# Side-chain replacements in a minibinder directed at AC9 transposase

The target was AC9 transposase from the fish family Nototheniidae, and the sequence used may represent a single domain. The site comprised an exposed strand edge with its neighbouring strands, helices and loops.

Target sequence: MRSHLSAKHAKEVPTEKDAAQPAITNFTSRPRRCDDRRAGDITALITNMIVKDMLPISFVEGGGFLEFMASLEPDYRVPGRTTMTKRIEKLYKDKAEDLRRSLSTVSKVSITTDGWTALTTESYVTITCHYIDSEWEMKSAVLQTRATPEQHMAENLAEGLRSATESWGILEKVKNNQAMKAIT

Starting minibinder, 72 residues: MSRGRRRIQLLLGNISEDITFEEVKEIAREMAEEFGLDLDPEDIEEYRVRKLPDDDPNDPFYLLVLWVRRRN

Backbone model:
């Protein structure tokens, strides 16, 4: 038994007066590391989970999460906040480049917004685009999520929509949608 | 908390502030068909048009706000 009996204590445990116990497998002769490719894959999965589930970056520092990871991958070390922030930023950049490439091939884009309130009672607006890609498949992508303070909501939304459509280079593609009801 | 209507906001150009409900339903039908939006024009209960502040007064954006009956 690899045991706890190693770690003995002033406690009243009959176990120990105490064989020092190197279990056969508990030698510390060298550090263990997860394979670099597997570690990279695990880190990418954690990064994707944080983004998909909209978790705070502090999630990677949580004791419950770290205990879970240590149970599943004892030789893997969860990267710290700084590293994870950089990976999240790179993921967003890479996804943005892919989206820009897709959007460059279409002539019409629809924009929708949807508001929601986080558990912290902050209000947010999601700005989403919709298009048909070069393979004739309908696609949607979130362009931006913004906090929307209560004061001047319409002006803040207008600024966000204009900023998003200009930064993504789709302003004219949104205006192409609606020529048919030339106004009376 | 009561189950309200869905609110959908479409960013559009080239529409009138005086747009009619029939015109709104036609736009909704076309956009749902063209872009795959989850929007049935017959579920639209109310609409509003908001002209957005814009640097180009000759080609403004509008926000078409729709309140849509929820379906389970």

All structures, and all effects on binding, were computed rather than measured. Each design was built on and compared with the best one so far, termed the reference. Replacements always refer to binder residues.

## 1. Gln9Ser/Gly13Asp

Gln9, in the binder's first strand, made backbone and side-chain hydrogen bonds with target Thr113, while loop residue Gly13 grazed target Gln178. Incorporating Gln9Ser/Gly13Asp was predicted to boost affinity greatly, and this design became the reference. Ser9 kept both kinds of bond, and Asp13 lay against target Lys175 and hydrogen-bonded to the Asn176 backbone. The aspartate may have anchored the loop, but neither replacement was tested alone.

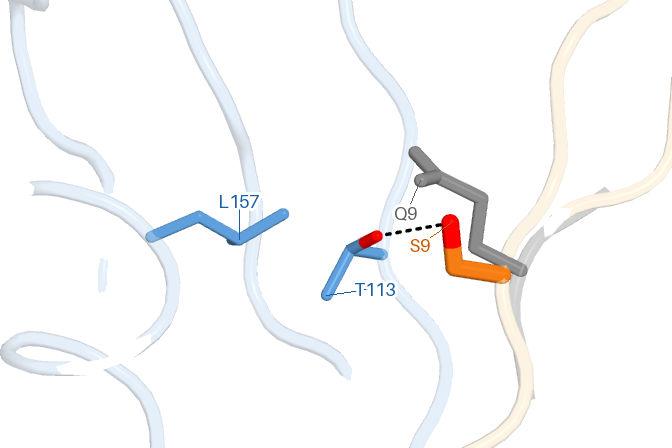
Gln9Ser near target Thr113 and Leu157, with the old side chain gray, the new one orange and target residues blue. Only one of the repeated predictions is pictured each time, with dashes for its possible hydrogen bonds; the text goes by what most predictions agree on, which may be fewer bonds.

## 2. Leu52Gln

Loop residue Leu52 rested on Ala158 in a target helix. When Leu52Gln was introduced into the reference, predicted binding was weakened. Gln52 only brushed target Ala158 and Leu161, the binder shifted, and its Asp13 lost the contacts with target Lys175 and Asn176. A polar amide probably suited this nonpolar surface less well than leucine.

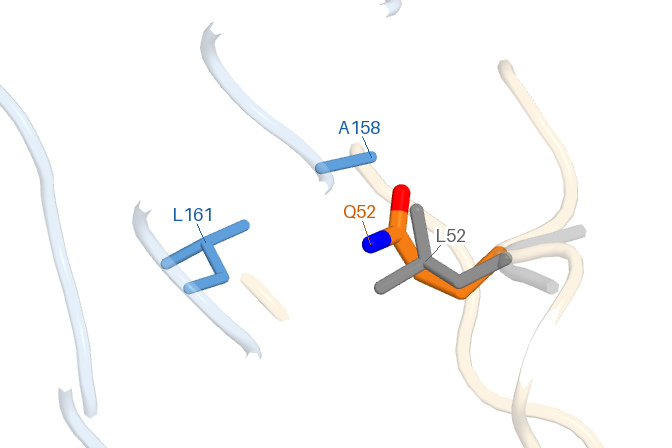
Leu52Gln with target Ala158 and Leu161.

## 3. Leu11Glu/Phe61Leu

Strand residue Leu11 paired its backbone with target Ile111 and nestled among Ile111, Leu161 and Val174; loop residue Phe61 covered target Leu171, Val174 and Lys175. In comparison to the reference, the binder carrying Leu11Glu/Phe61Leu showed a large loss of predicted affinity. No reliable complex was obtained. Burying a carboxylate among hydrophobic residues was a likely cause, although removing the aromatic ring may have contributed.

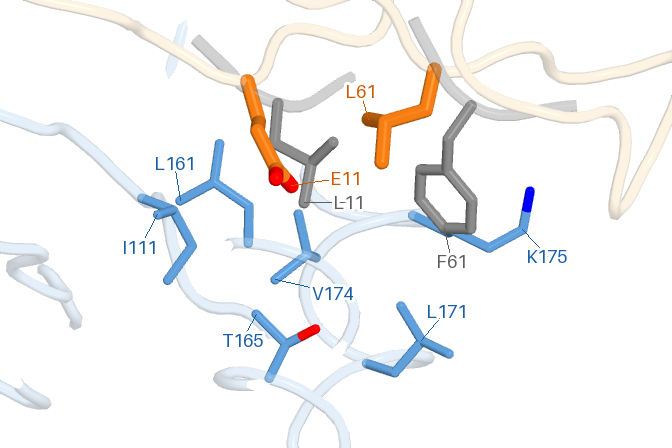
Leu11Glu/Phe61Leu with target Ile111, Leu161, Leu171, Val174 and Lys175.

## 4. Ile8Tyr

Ile8, in the first strand, contacted target Thr112. Incorporating Ile8Tyr raised predicted affinity, and the replacement was carried forward. Tyr8 retained that contact and also reached target Asp114, while binder Phe35 picked up a contact with target Tyr131. The longer aromatic side chain plausibly covered more of the target strand.

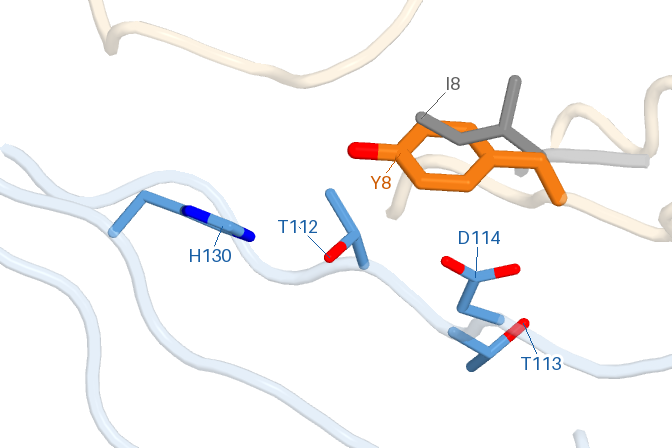
Ile8Tyr with target Thr112, Thr113, Asp114 and His130.

## 5. Phe35Leu

Phe35, in the binder's first helix, lay against target Lys108, Val109, Ser110, His130, Tyr131 and Asn177. When Phe35Leu was introduced, modelled binding was severely weakened, and the binder could not be placed with confidence. Leucine is also hydrophobic, so this broad patch appeared to need the size or flatness of the ring.

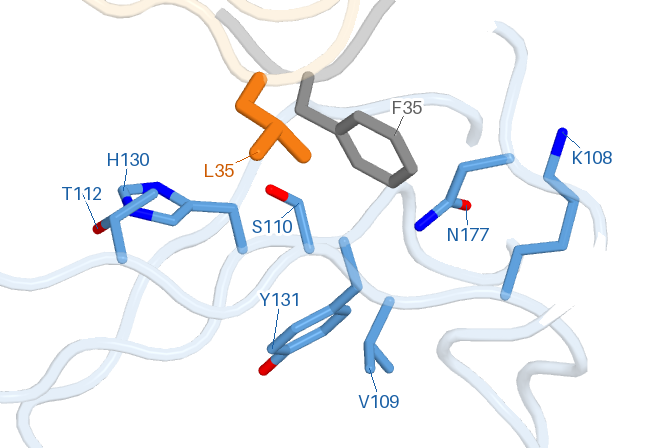
Phe35Leu, overlaid on the reference pose, with target Lys108, Val109, Ser110, His130 and Tyr131.

## 6. Leu10His/Leu37Thr

Strand residue Leu10 lightly touched target Ser110, Ile111 and Thr112, and loop residue Leu37 sat on target Thr112 and His130. Compared with the reference, the binder carrying Leu10His/Leu37Thr showed a steep drop in computed affinity. No dependable binding mode emerged. Greater polarity may have disturbed packing at the interface or within the binder, but the two effects could not be separated.

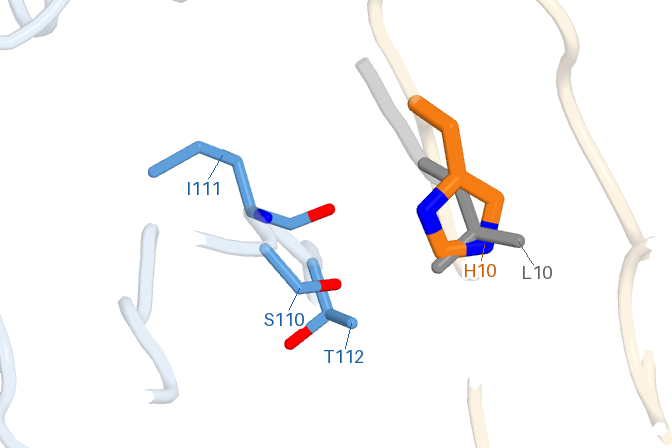
Leu10His with target Ser110, Ile111 and Thr112.

## 7. Ser9Phe/Leu10Val

Ser9 hydrogen-bonded to target Thr113, and Leu10 skimmed the same target strand. Incorporating Ser9Phe/Leu10Val was predicted to reduce affinity sharply, leaving the structure of the complex uncertain. Phenylalanine lacks serine's hydroxyl, and its bulk may have obstructed strand pairing, though this design alone could not assign the loss.

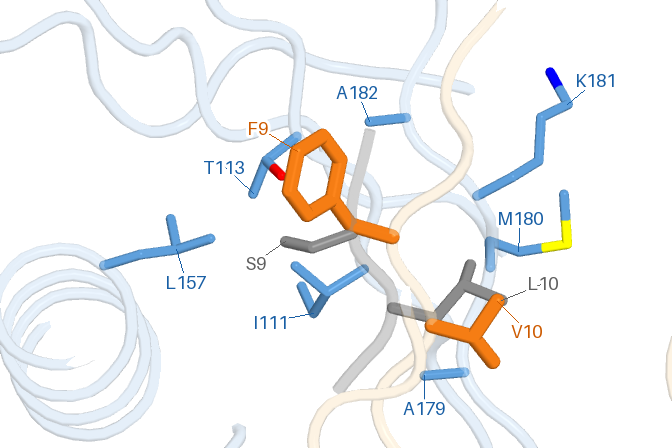
Ser9Phe/Leu10Val with target Ile111, Thr113, Leu157 and Ala179 to Ala182.

## 8. Leu37Phe/Arg50Lys

Leu37 contacted target Thr112 and His130, and Arg50, in the second strand, leaned on target Ala154. When Leu37Phe/Arg50Lys was introduced, predicted binding was weakened. Both new side chains kept these partners, and Phe37 added target Ser110, so the contacts did not explain the loss.

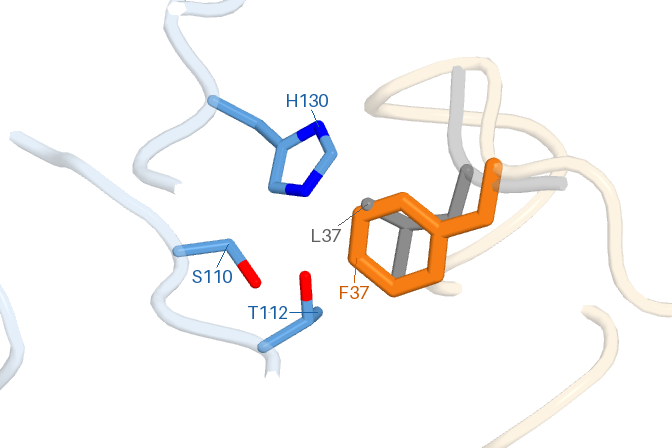
Leu37Phe with target Ser110, Thr112 and His130.

## 9. Arg5Val

Arg5, just before the first strand, hydrogen-bonded through its backbone to target Thr117. Relative to the reference, the binder carrying Arg5Val showed a large loss of modelled affinity, and its placement was unresolved. Valine could in principle form the same bonds, so the cause was unclear; its branched side chain may have altered the local backbone shape.

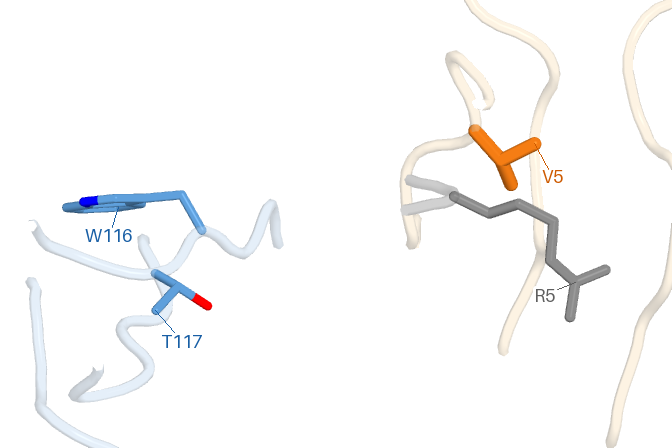
Arg5Val with target Trp116 and Thr117.

## 10. Asp54Trp

Loop residue Asp54 made only marginal contact with target Arg162. Incorporating Asp54Trp boosted predicted affinity, and this design became the reference. Trp54 lay across target Leu161, Arg162 and Leu171. The indole probably buried nonpolar helical surface that a short, charged aspartate could not cover.

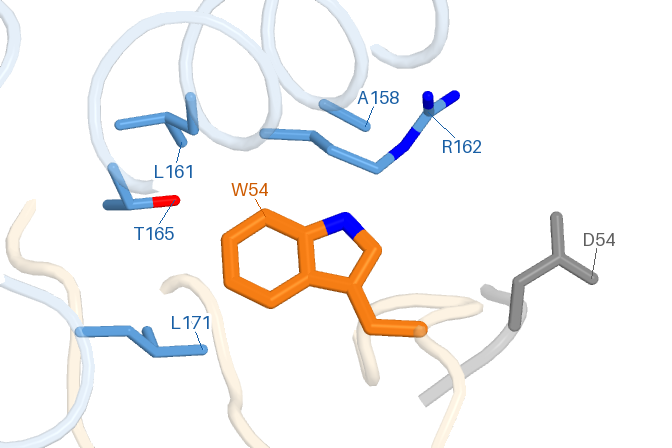
Asp54Trp with target Ala158, Leu161, Arg162, Thr165 and Leu171.

## 11. Val65Lys

Val65, in the third strand, had no persistent contact with the target. When Val65Lys was introduced, computed binding was left essentially unchanged, and the reference was kept. Lys65 likewise found no steady partner, which probably explained why the charge was tolerated.

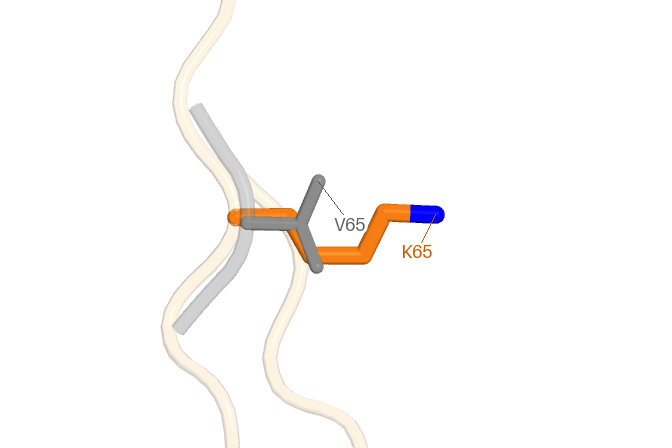
Val65Lys, with no target residue near enough to be drawn.

## 12. Glu34Gln/Val65Lys

Helix residue Glu34 formed a salt bridge with target Lys108, whereas Val65 lay outside the interface. In comparison to the reference, the binder carrying Glu34Gln/Val65Lys showed no appreciable change in predicted affinity and was not adopted. Gln34 only grazed target Lys108 and nearby residues, while binder Asp13 and Asn14 gained hydrogen bonds to target Gln178 and Asn176, respectively. Since Val65Lys alone had been neutral, the salt bridge seemed either dispensable or offset by these bonds.

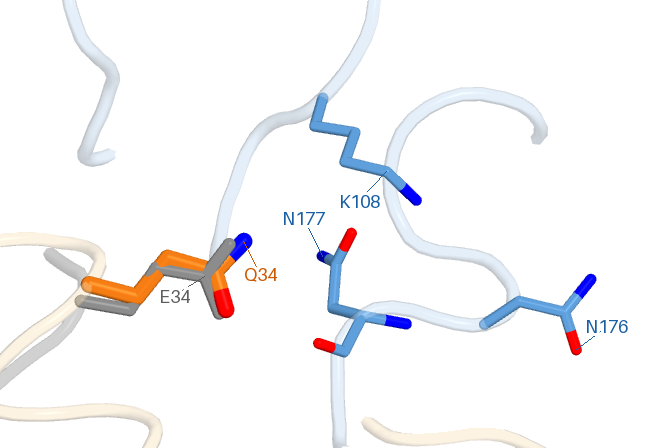
Glu34Gln with target Lys108, Asn176 and Asn177.

## 13. Arg7Met

Strand residue Arg7 paired its backbone with target Gly115 and ran alongside target Met153. Incorporating Arg7Met was predicted to reduce affinity greatly. Met7 preserved the pairing but contacted target Val125 and Leu157 instead, and binder Tyr8, Asp13 and Glu34 each lost an interaction. Arginine's length or charge may have helped to seat the wider interface.

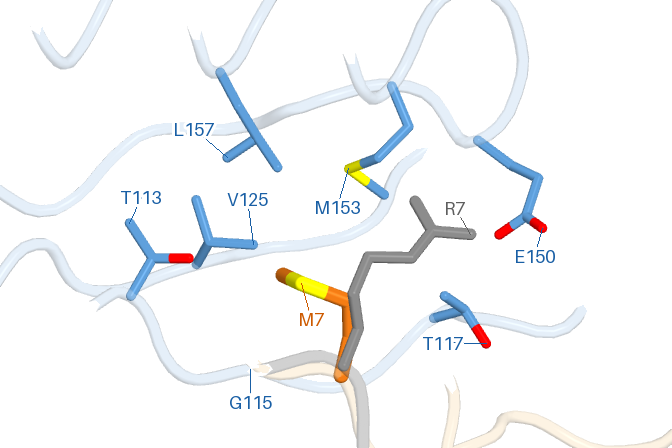
Arg7Met with target Gly115, Val125, Glu150, Met153 and Leu157.

## 14. Gly4Trp

Gly4, in the N-terminal loop, made no lasting target contact. When Gly4Trp was introduced, modelled binding stayed about the same, and the reference stood. Trp4 did reach target Thr117, Ala118 and Leu119, but packing against this peripheral loop apparently brought little net benefit.

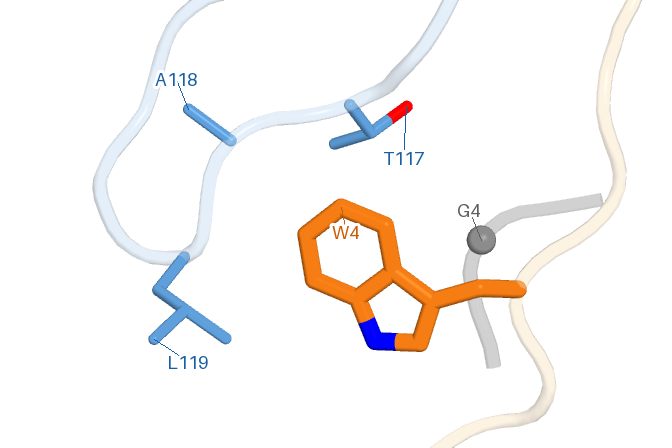
Gly4Trp with target Thr117, Ala118 and Leu119.

## 15. Ser9Thr/Phe35Ser

Ser9 hydrogen-bonded to target Thr113, and Phe35 spanned target Lys108, Val109, Ser110, His130 and Tyr131. Compared with the reference, the binder carrying Ser9Thr/Phe35Ser showed a large loss of predicted affinity. Thr9 kept the backbone pairing without the additional hydrogen bond. Ser35 covered less surface, although it hydrogen-bonded to target Ser110 and the Tyr131 backbone. The binder shifted, separating its Arg6 from target Asp114 and its Arg7 from target Gly115 and Met153. Loss of the ring was a likely cause, as with Phe35Leu, but Thr9 may have contributed.

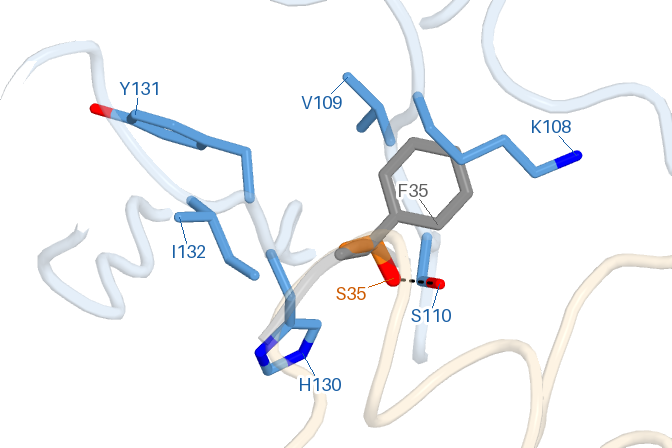
Phe35Ser, with the reference binder overlaid on the new pose, near target Val109, Ser110, His130 and Tyr131.

## 16. Leu10Val

Leu10 made glancing contact with target Ser110, Ile111 and Thr112. Incorporating Leu10Val did not appreciably alter predicted affinity, and it was not carried forward. Val10 settled against target Thr112, while other contacts were both gained and lost. This tolerance suggested that Ser9Phe had driven the loss in design 7, although that design lacked Trp54.

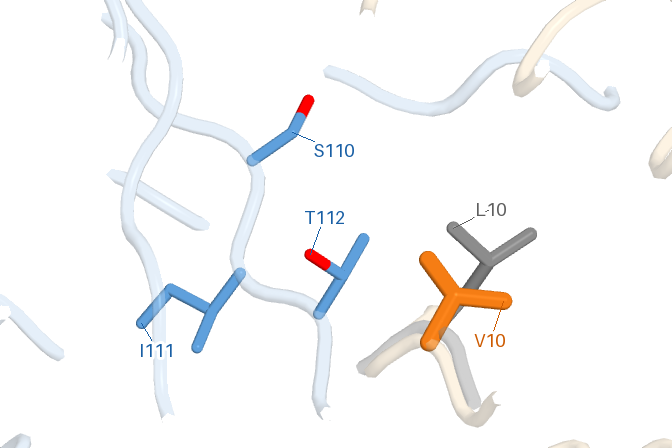
Leu10Val with target Ser110, Ile111 and Thr112.

## Resulting binder and preferences of the site

The best design overall was design 10, which carried Ile8Tyr/Gln9Ser/Gly13Asp/Asp54Trp. It was predicted to bind far better than the starting minibinder, and its interface was modelled with confidence.

Final sequence: MSRGRRRYSLLLDNISEDITFEEVKEIAREMAEEFGLDLDPEDIEEYRVRKLPWDDPNDPFYLLVLWVRRRN

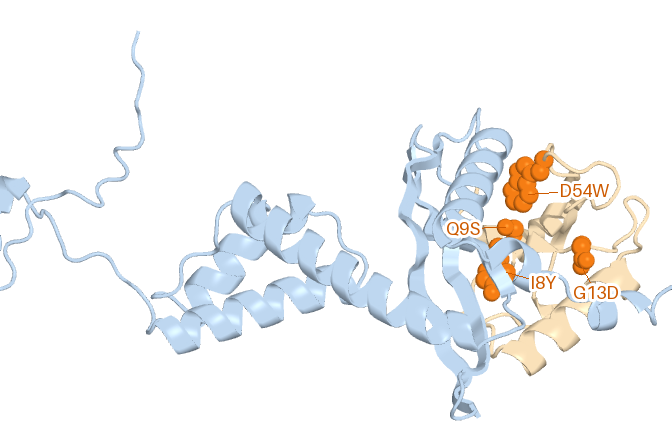
The whole final complex, with the target pale blue, the binder pale orange and side chains differing from the start as orange spheres.

The predictions favored a binder strand whose positions 7, 9 and 11 paired with the backbone of target Gly115, Thr113 and Ile111. Along this strand they favored arginine at 7, tyrosine at 8 and, judging from combined replacements, a small polar residue at 9 and a hydrophobic one at 11, followed by aspartate at 13 beside target Lys175.

Packing on either side completed the modelled interface. An aromatic ring at binder position 35, supported by Leu37, covered the target strands around Ser110 and His130, while binder Leu52, Trp54 and Phe61 presented large nonpolar side chains to the target helices. Binder positions 4, 10, 34 and 65 each tolerated a replacement without a predicted gain, and extra contacts alone did not ensure one. The predictions argued against removing the ring at 35, making 52 polar or exchanging Arg5 or Arg7 for the nonpolar residues tried and, less directly, against bulk at 9, charge at 11 and polar residues at 10 and 37 together.